Q: An aspartate sits beside a hydrophobic patch on the helices of our target, Paenibacillus S-adenosylmethionine decarboxylase proenzyme.

The target sequence is: MQYSTYGRHTVVDVWGVDASFLDNVDFLRLIMVNAAVKSSATVLSVIHKKFEPSGCSILVLLSESHLSIHTYPKEGFAAIDGYTCGKRVDPKIAVDYLVDILQPKKIYTKTLIRGSNEIVVLD

The starting nanobody, numbered sequentially along its chain, is: EVQLVESGGGLVQPGRSLTLSCAASGSTSLADVMGWYRQAPGKQRELVAAIRFIVIRYADSVKGRFTISRDNAKNSIYLQMNSLRPEDTALYYCARSEGFSSPPDYWGQGTQVTVSS

Backbone model:
Amino acid sequence: MQYSTYGRHTVVDVWGVDASFLDNVDFLRLIMVNAAVKSSATVLSVIHKKFEPSGCSILVLLSESHLSIHTYPKEGFAAIDGYTCGKRVDPKIAVDYLVDILQPKKIYTKTLIRGSNEIVVLD
Amino acid sequence: EVQLVESGGGLVQPGRSLTLSCAASGSTSLADVMGWYRQAPGKQRELVAAIRFIVIRYADSVKGRFTISRDNAKNSIYLQMNSLRPEDTALYYCARSEGFSSPPDYWGQGTQVTVSS
């Protein structure tokens, strides 16, 4: 049974990503917006924070909820998540688009179903 | 639809350099994967280099010797091939794909590179 509060939350850890990609805020902002558009989401706002000595966080506000990335260039690691409400926009599409661009050596993915009696973990 | 036209191939001596060009017609974007593949006689076609946004991939056999680049204003990609070896002899193809994990969906006709003394 589907609830009006239904949402999908896909989380992904990527390892072995080139540090220069993960420390490039302009590149990351661009591919985050493209990933949102690829998933048919509507982008409302993008904010970012560049950290010292390296790394950044980017948050993309969507009509359908959000997409985010937090990077650790020295470790070659990024944490990515997409959360979308309803059934039209699938956050996995956005996450898969980013993973294909970033070319990580290893990935770990979980999708959660939210907005019902319990949080259901898929995969 | 995308059409791809390669140029710049030829006969060169070992140790010399060549630059290949690929002009694309039709709609391409930075989000497309553009790449160079090669096929030596009796061998399967193999990836040489690919570019998407700032992300570049090279085959291990060409790293440090070959450089791929992209000129968006000219809708073109290039392959600078330095320190050429006889083993680099092949028909070189320009190709486009939707993602790094996707096989190419458009190919050029190819340009021959022959490295011999």

How do they meet?

A: The binder's CDR2 covers the patch, including Phe21, Phe27 and Ile101, and joins CDR3 at that aspartate, Asp100. All structures and outcomes here are computed, not measured.

Q: In CDR3, Gly99 grazes target Asp100, while Phe100 makes a backbone hydrogen bond to it and rests against it and Gln103. How do G99H and F100H together change affinity?

A: They probably lower it sharply. No reliable pose emerges, so the cause is unclear.

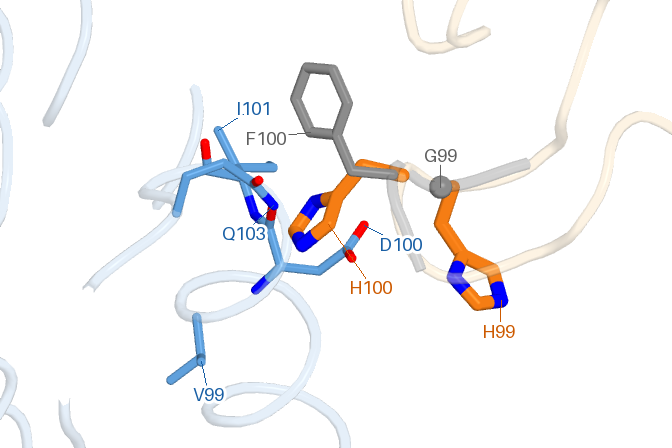
G99H and F100H overlaid on the parent pose near Asp100 and Gln103, with old side chains gray, new ones orange and target residues blue. Throughout, dashed lines are the polar contacts of just the one model drawn; some don't hold up in repeat predictions, and the text doesn't count them.

Q: Should G99N alone, at that same glycine, be considered a gain-of-binding variant?

A: Yes, it is predicted to gain binding and becomes the parent sequence. Asn99 lies against target Asp100, and binder Glu98 gains a salt bridge to target Lys38, perhaps because replacing flexible glycine steadies the loop.

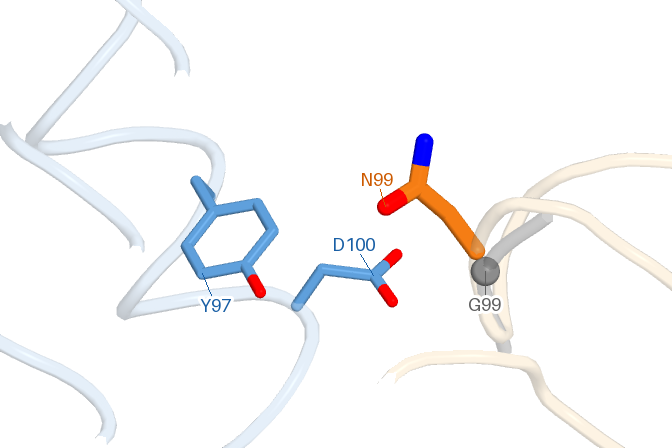
G99N beside target Tyr97 and Asp100.

Q: CDR2's Val55 touches target Phe21, Phe27 and Ile101, and binder Phe100 now also reaches Ile101. What is expected of V55I with F100N?

A: Binding is likely much impaired relative to the parent sequence. Without a dependable pose, neither added bulk nor the lost ring can be blamed.

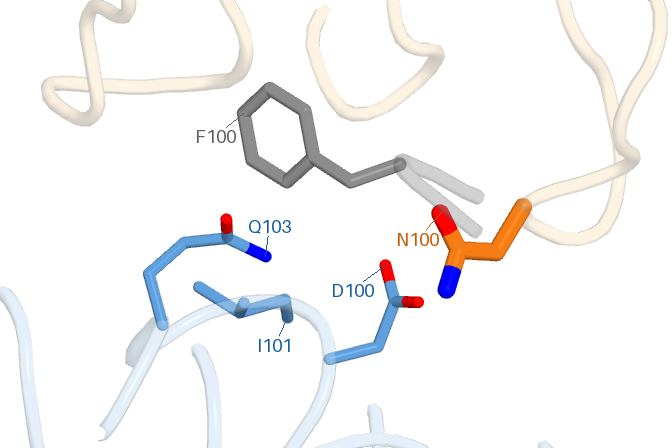
F100N overlaid on the parent pose near target Asp100, Ile101 and Gln103.

Q: CDR1's Ser29 makes no lasting contact, while CDR2's Phe53 nestles among target Phe27, Leu30, Ile31 and Ile101. Do S29F and F53Y affect binding?

A: They seem to: predicted binding improves, and both carry forward. Tyr53 keeps that packing and adds hydrogen bonds to target Asn34 and Tyr97, while Phe29 stays unengaged. The hydroxyl plausibly helps, though neither swap is isolated.

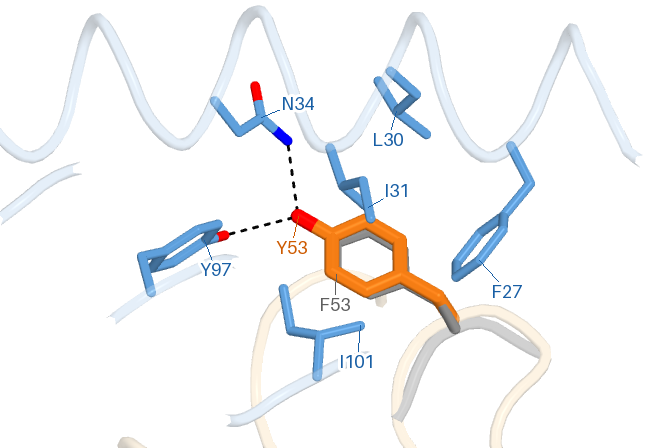
F53Y among target Phe27, Leu30, Ile31, Asn34, Tyr97 and Ile101.

Q: In CDR2, Arg52 forms a salt bridge with target Asp100 and touches Ile101; Arg57 brushes target Gln103. Is the R52Y, R57Y variant a poorer binder?

A: Yes, far poorer in the prediction, with no trustworthy pose. Losing the charge opposite the aspartate may contribute.

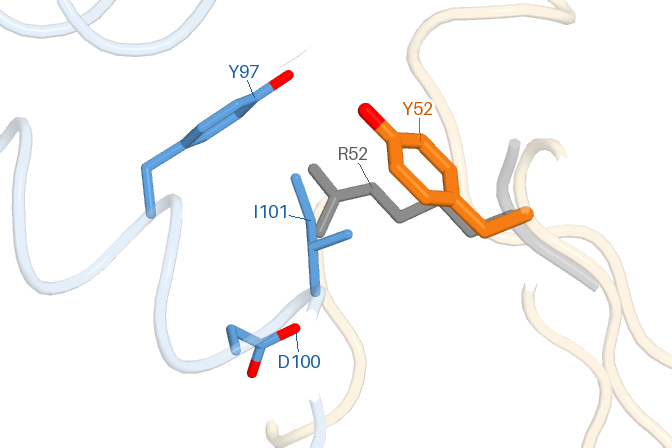
R52Y overlaid on the parent pose near target Tyr97, Asp100 and Ile101.

Q: CDR1's Ala31 just reaches target Tyr97. Which way does A31L shift affinity?

A: Downward; predicted affinity drops steeply. Leu31 only skims target Asn34, and binder Arg52 gains contact with target Tyr97. These contacts don't explain the drop.

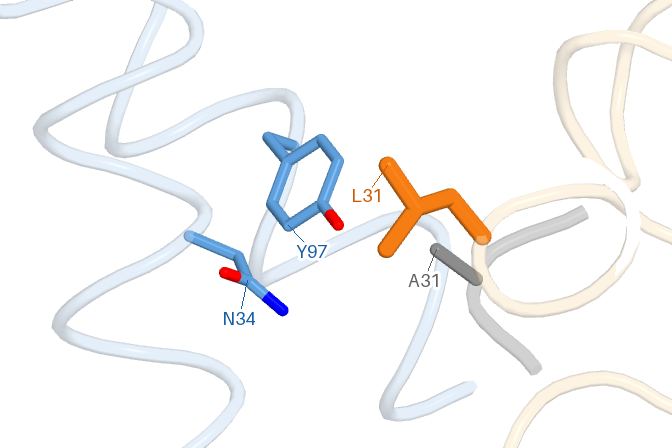
A31L beside target Asn34 and Tyr97.

Q: Binder Phe100 lies on target Asp100, Ile101 and Gln103, and its neighbor Ser101 hydrogen-bonds to Asp100 through backbone and side chain. How do F100S and S101L change affinity?

A: They probably lower it greatly. Ser100 hydrogen-bonds to the aspartate, but Leu101 disengages and binder Val55 loses target Phe27 and Ile101. Removing both ring and hydroxyl may loosen the wider interface.

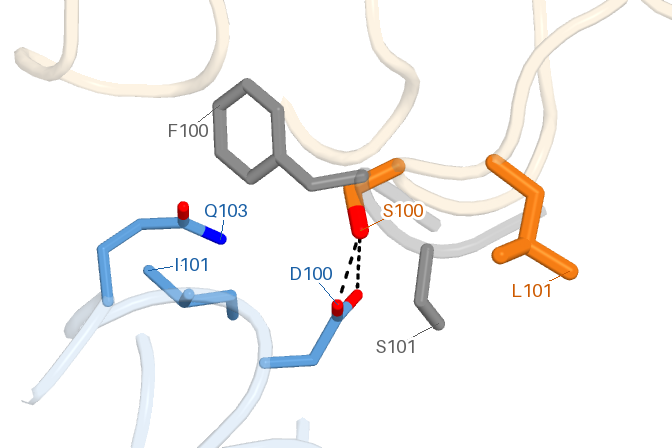
F100S and S101L near target Asp100, Ile101 and Gln103.

Q: Binder Tyr53 sits in the patch, bonded to target Asn34 and Tyr97, while Arg57 hardly meets target Gln103. Is Y53W with R57Y a gain?

A: No, it is predicted to lose much of its binding. Tryptophan may be too bulky, but no convincing pose separates the swaps.

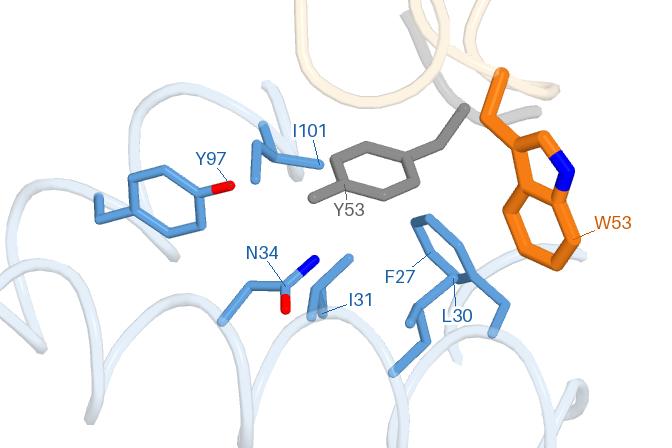
Y53W overlaid on the parent pose near target Phe27, Asn34 and Tyr97.

Q: CDR2's Ile54 contacts target Phe21, Asn24 and Phe27, and binder Asn99 contacts Asp100. What is expected of I54E with N99V?

A: Binding is likely severely impaired, and the pose is uncertain. A charge against aromatic rings could be costly, as could losing the asparagine.

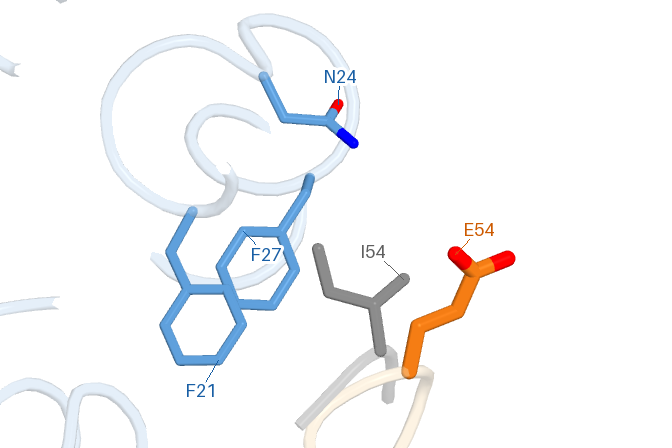
I54E overlaid on the parent pose near target Phe21, Asn24 and Phe27.

Q: Y53F and S101H remove the binder hydroxyls that bond to target Asn34, Tyr97 and Asp100. Does that affect binding?

A: It seems to: modelled binding weakens greatly. Those lost bonds may matter, though there is no reliable pose to inspect.

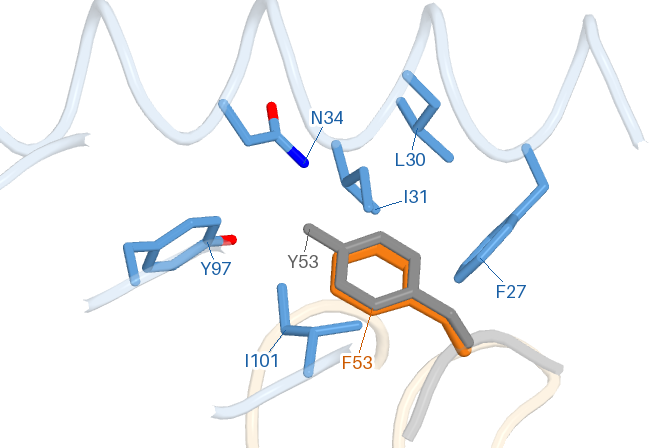
Y53F near target Phe27, Asn34 and Tyr97.

Q: The binder's Leu30, in CDR1, grazes the target's own Leu30, and binder Ile54 meets Phe21, Asn24 and Phe27. Is the L30V, I54L variant poorer?

A: Yes, it is predicted to be a poorer binder. Val30 has no stable contact, and Leu54 keeps both phenylalanines but loses Asn24. Shape may matter even among similar hydrophobic residues.

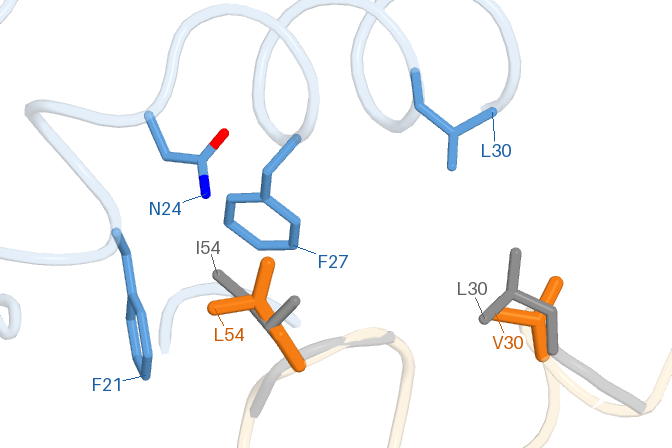
I54L and L30V near target Phe21, Asn24, Phe27 and Leu30.

Q: Binder Arg52 pairs with target Asp100, and Tyr53 bonds to target Asn34 and Tyr97. Which way do R52Q and Y53F shift affinity?

A: Downward; expected affinity falls sharply. Gln52 keeps only target Ile101, Phe53 keeps only target Phe27 and Ile31, and binder Phe100 loses Gln103. The missing salt bridge and hydrogen bonds could both contribute.

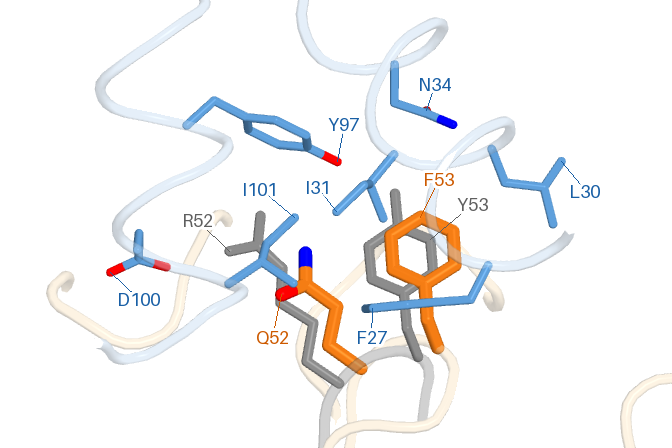
Y53F and R52Q near target Phe27, Asn34, Tyr97 and Asp100.

Q: How does affinity change if Y53F instead accompanies S101R, replacing the serine bonded to target Asp100?

A: It probably falls a long way. Phe53 retains the packing without the hydrogen bonds, while Arg101 keeps the backbone bond and forms a salt bridge with Asp100. An extra charge pair apparently cannot make up for the two hydroxyls.

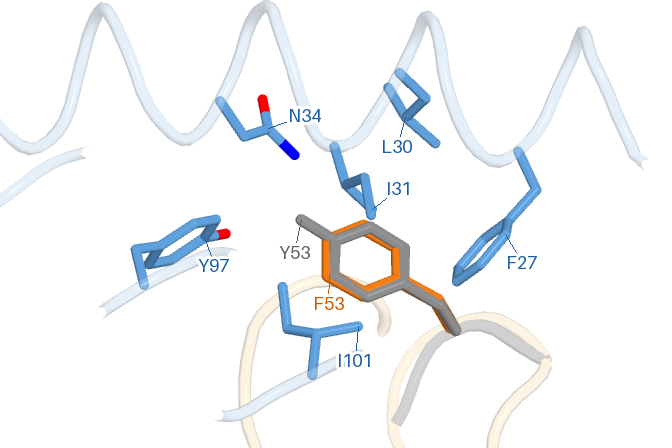
Y53F among target Phe27, Leu30, Ile31 and Ile101.

Q: In CDR1, Thr28 has no consistent contact and Ala31 still brushes target Tyr97. Is T28I with A31L a gain-of-binding variant?

A: Yes, it gains predicted binding, and both swaps enter the parent sequence. Leu31 now fits against target Leu30, Ile31, Asn34 and Tyr97, while binder Tyr53 gives up Ile31 and both hydrogen bonds. Ile28 stays off the target. Since A31L alone fares badly, Ile28 may reshape the loop so that leucine fits.

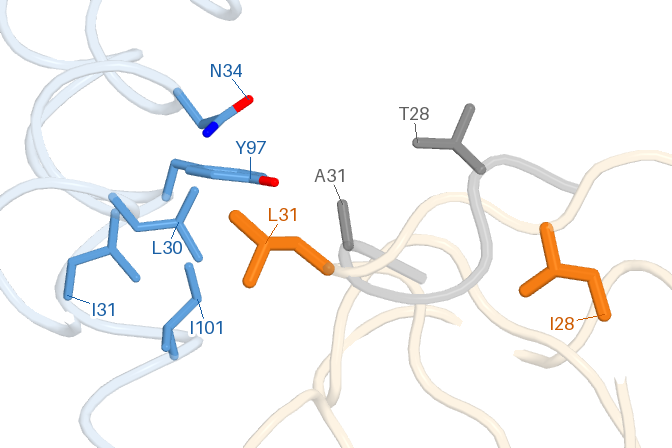
A31L and T28I with target Leu30, Ile31, Asn34 and Tyr97.

Q: Binder Phe100 rests on target Asp100 and Gln103. What is expected of F100R?

A: Binding is likely impaired. Arg100 keeps the backbone bond and Gln103 contact and adds a bond to Asp100's backbone, but binder Arg57 loses the hydrogen bond it makes to Gln103 in this parent. A flat ring may suit this surface better.

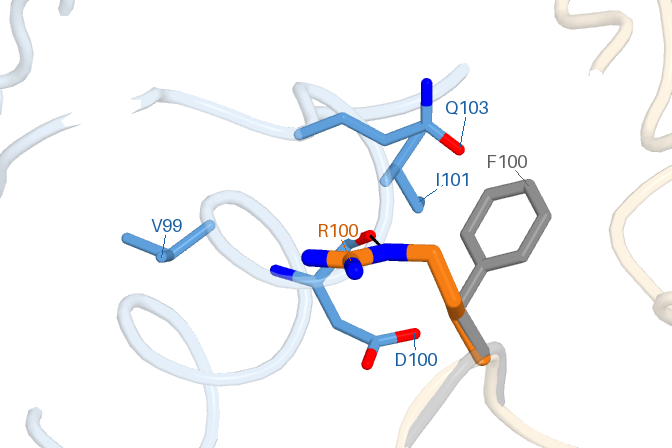
F100R near target Val99, Asp100, Ile101 and Gln103.

Q: Binder Arg52 and Arg57 engage target Asp100 and Gln103, respectively. Is the R52D, R57K variant poorer?

A: Yes, it is expected to bind far more poorly, with no settled pose. Asp52 might repel the target aspartate, though lysine's share is unknown.

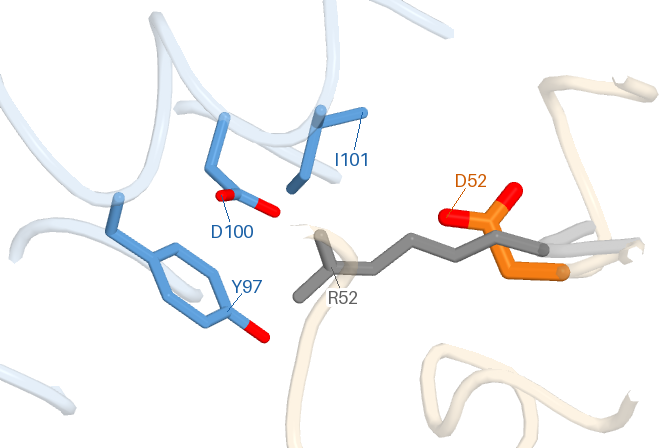
R52D overlaid on the parent pose near target Tyr97, Asp100 and Ile101.

Q: Binder Phe29 lacks a regular partner, and Tyr53 now lies against target Phe27 and Leu30. Which way do F29R and Y53T shift affinity?

A: Downward; predicted affinity plunges, and the pose is unresolved. Threonine may be too small for the patch, or Arg29 may disturb CDR1.

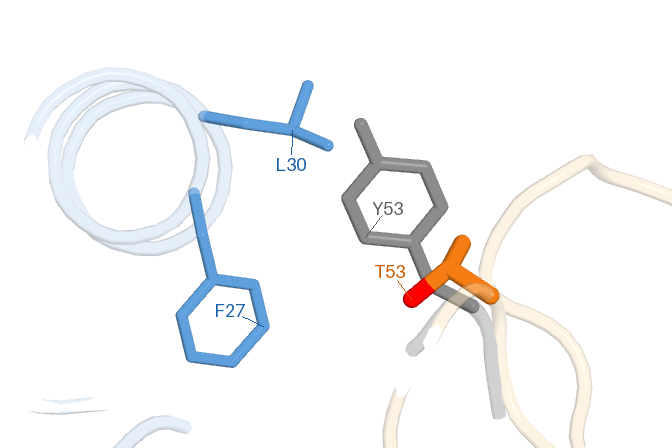
Y53T overlaid on the parent pose near target Phe27 and Leu30.

Q: Which variant is best overall?

A: The one carrying T28I, S29F, A31L, F53Y and G99N, which has a confidently modelled interface and is predicted to bind far better than the start.

Its sequence is: EVQLVESGGGLVQPGRSLTLSCAASGSIFLLDVMGWYRQAPGKQRELVAAIRYIVIRYADSVKGRFTISRDNAKNSIYLQMNSLRPEDTALYYCARSENFSSPPDYWGQGTQVTVSS

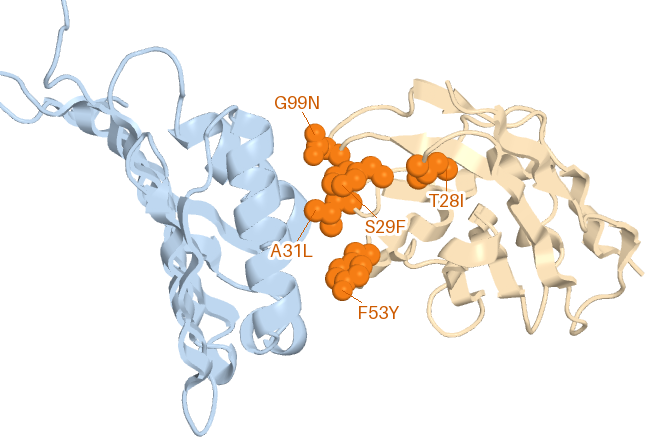
The final complex, with the target pale blue, the binder pale orange and side chains differing from the start as orange spheres.

Q: What does this target want from a binder?

A: The predictions favor surrounding target Asp100 with a positive Arg52, a small hydrogen-bonding Ser101, an aromatic Phe100 and asparagine rather than glycine at 99. Binder Arg57 and Glu98 add polar links to target Gln103 and Lys38.

For the hydrophobic patch, they favor branched Ile54 and Val55, aromatic Tyr53, and Leu31 when accompanied by Ile28. They disfavor Leu31 without that partner and arginine at 100. On the weaker evidence of paired swaps, they also disfavor removing the positive charge at 52, resizing 53, charging 54 or enlarging 101.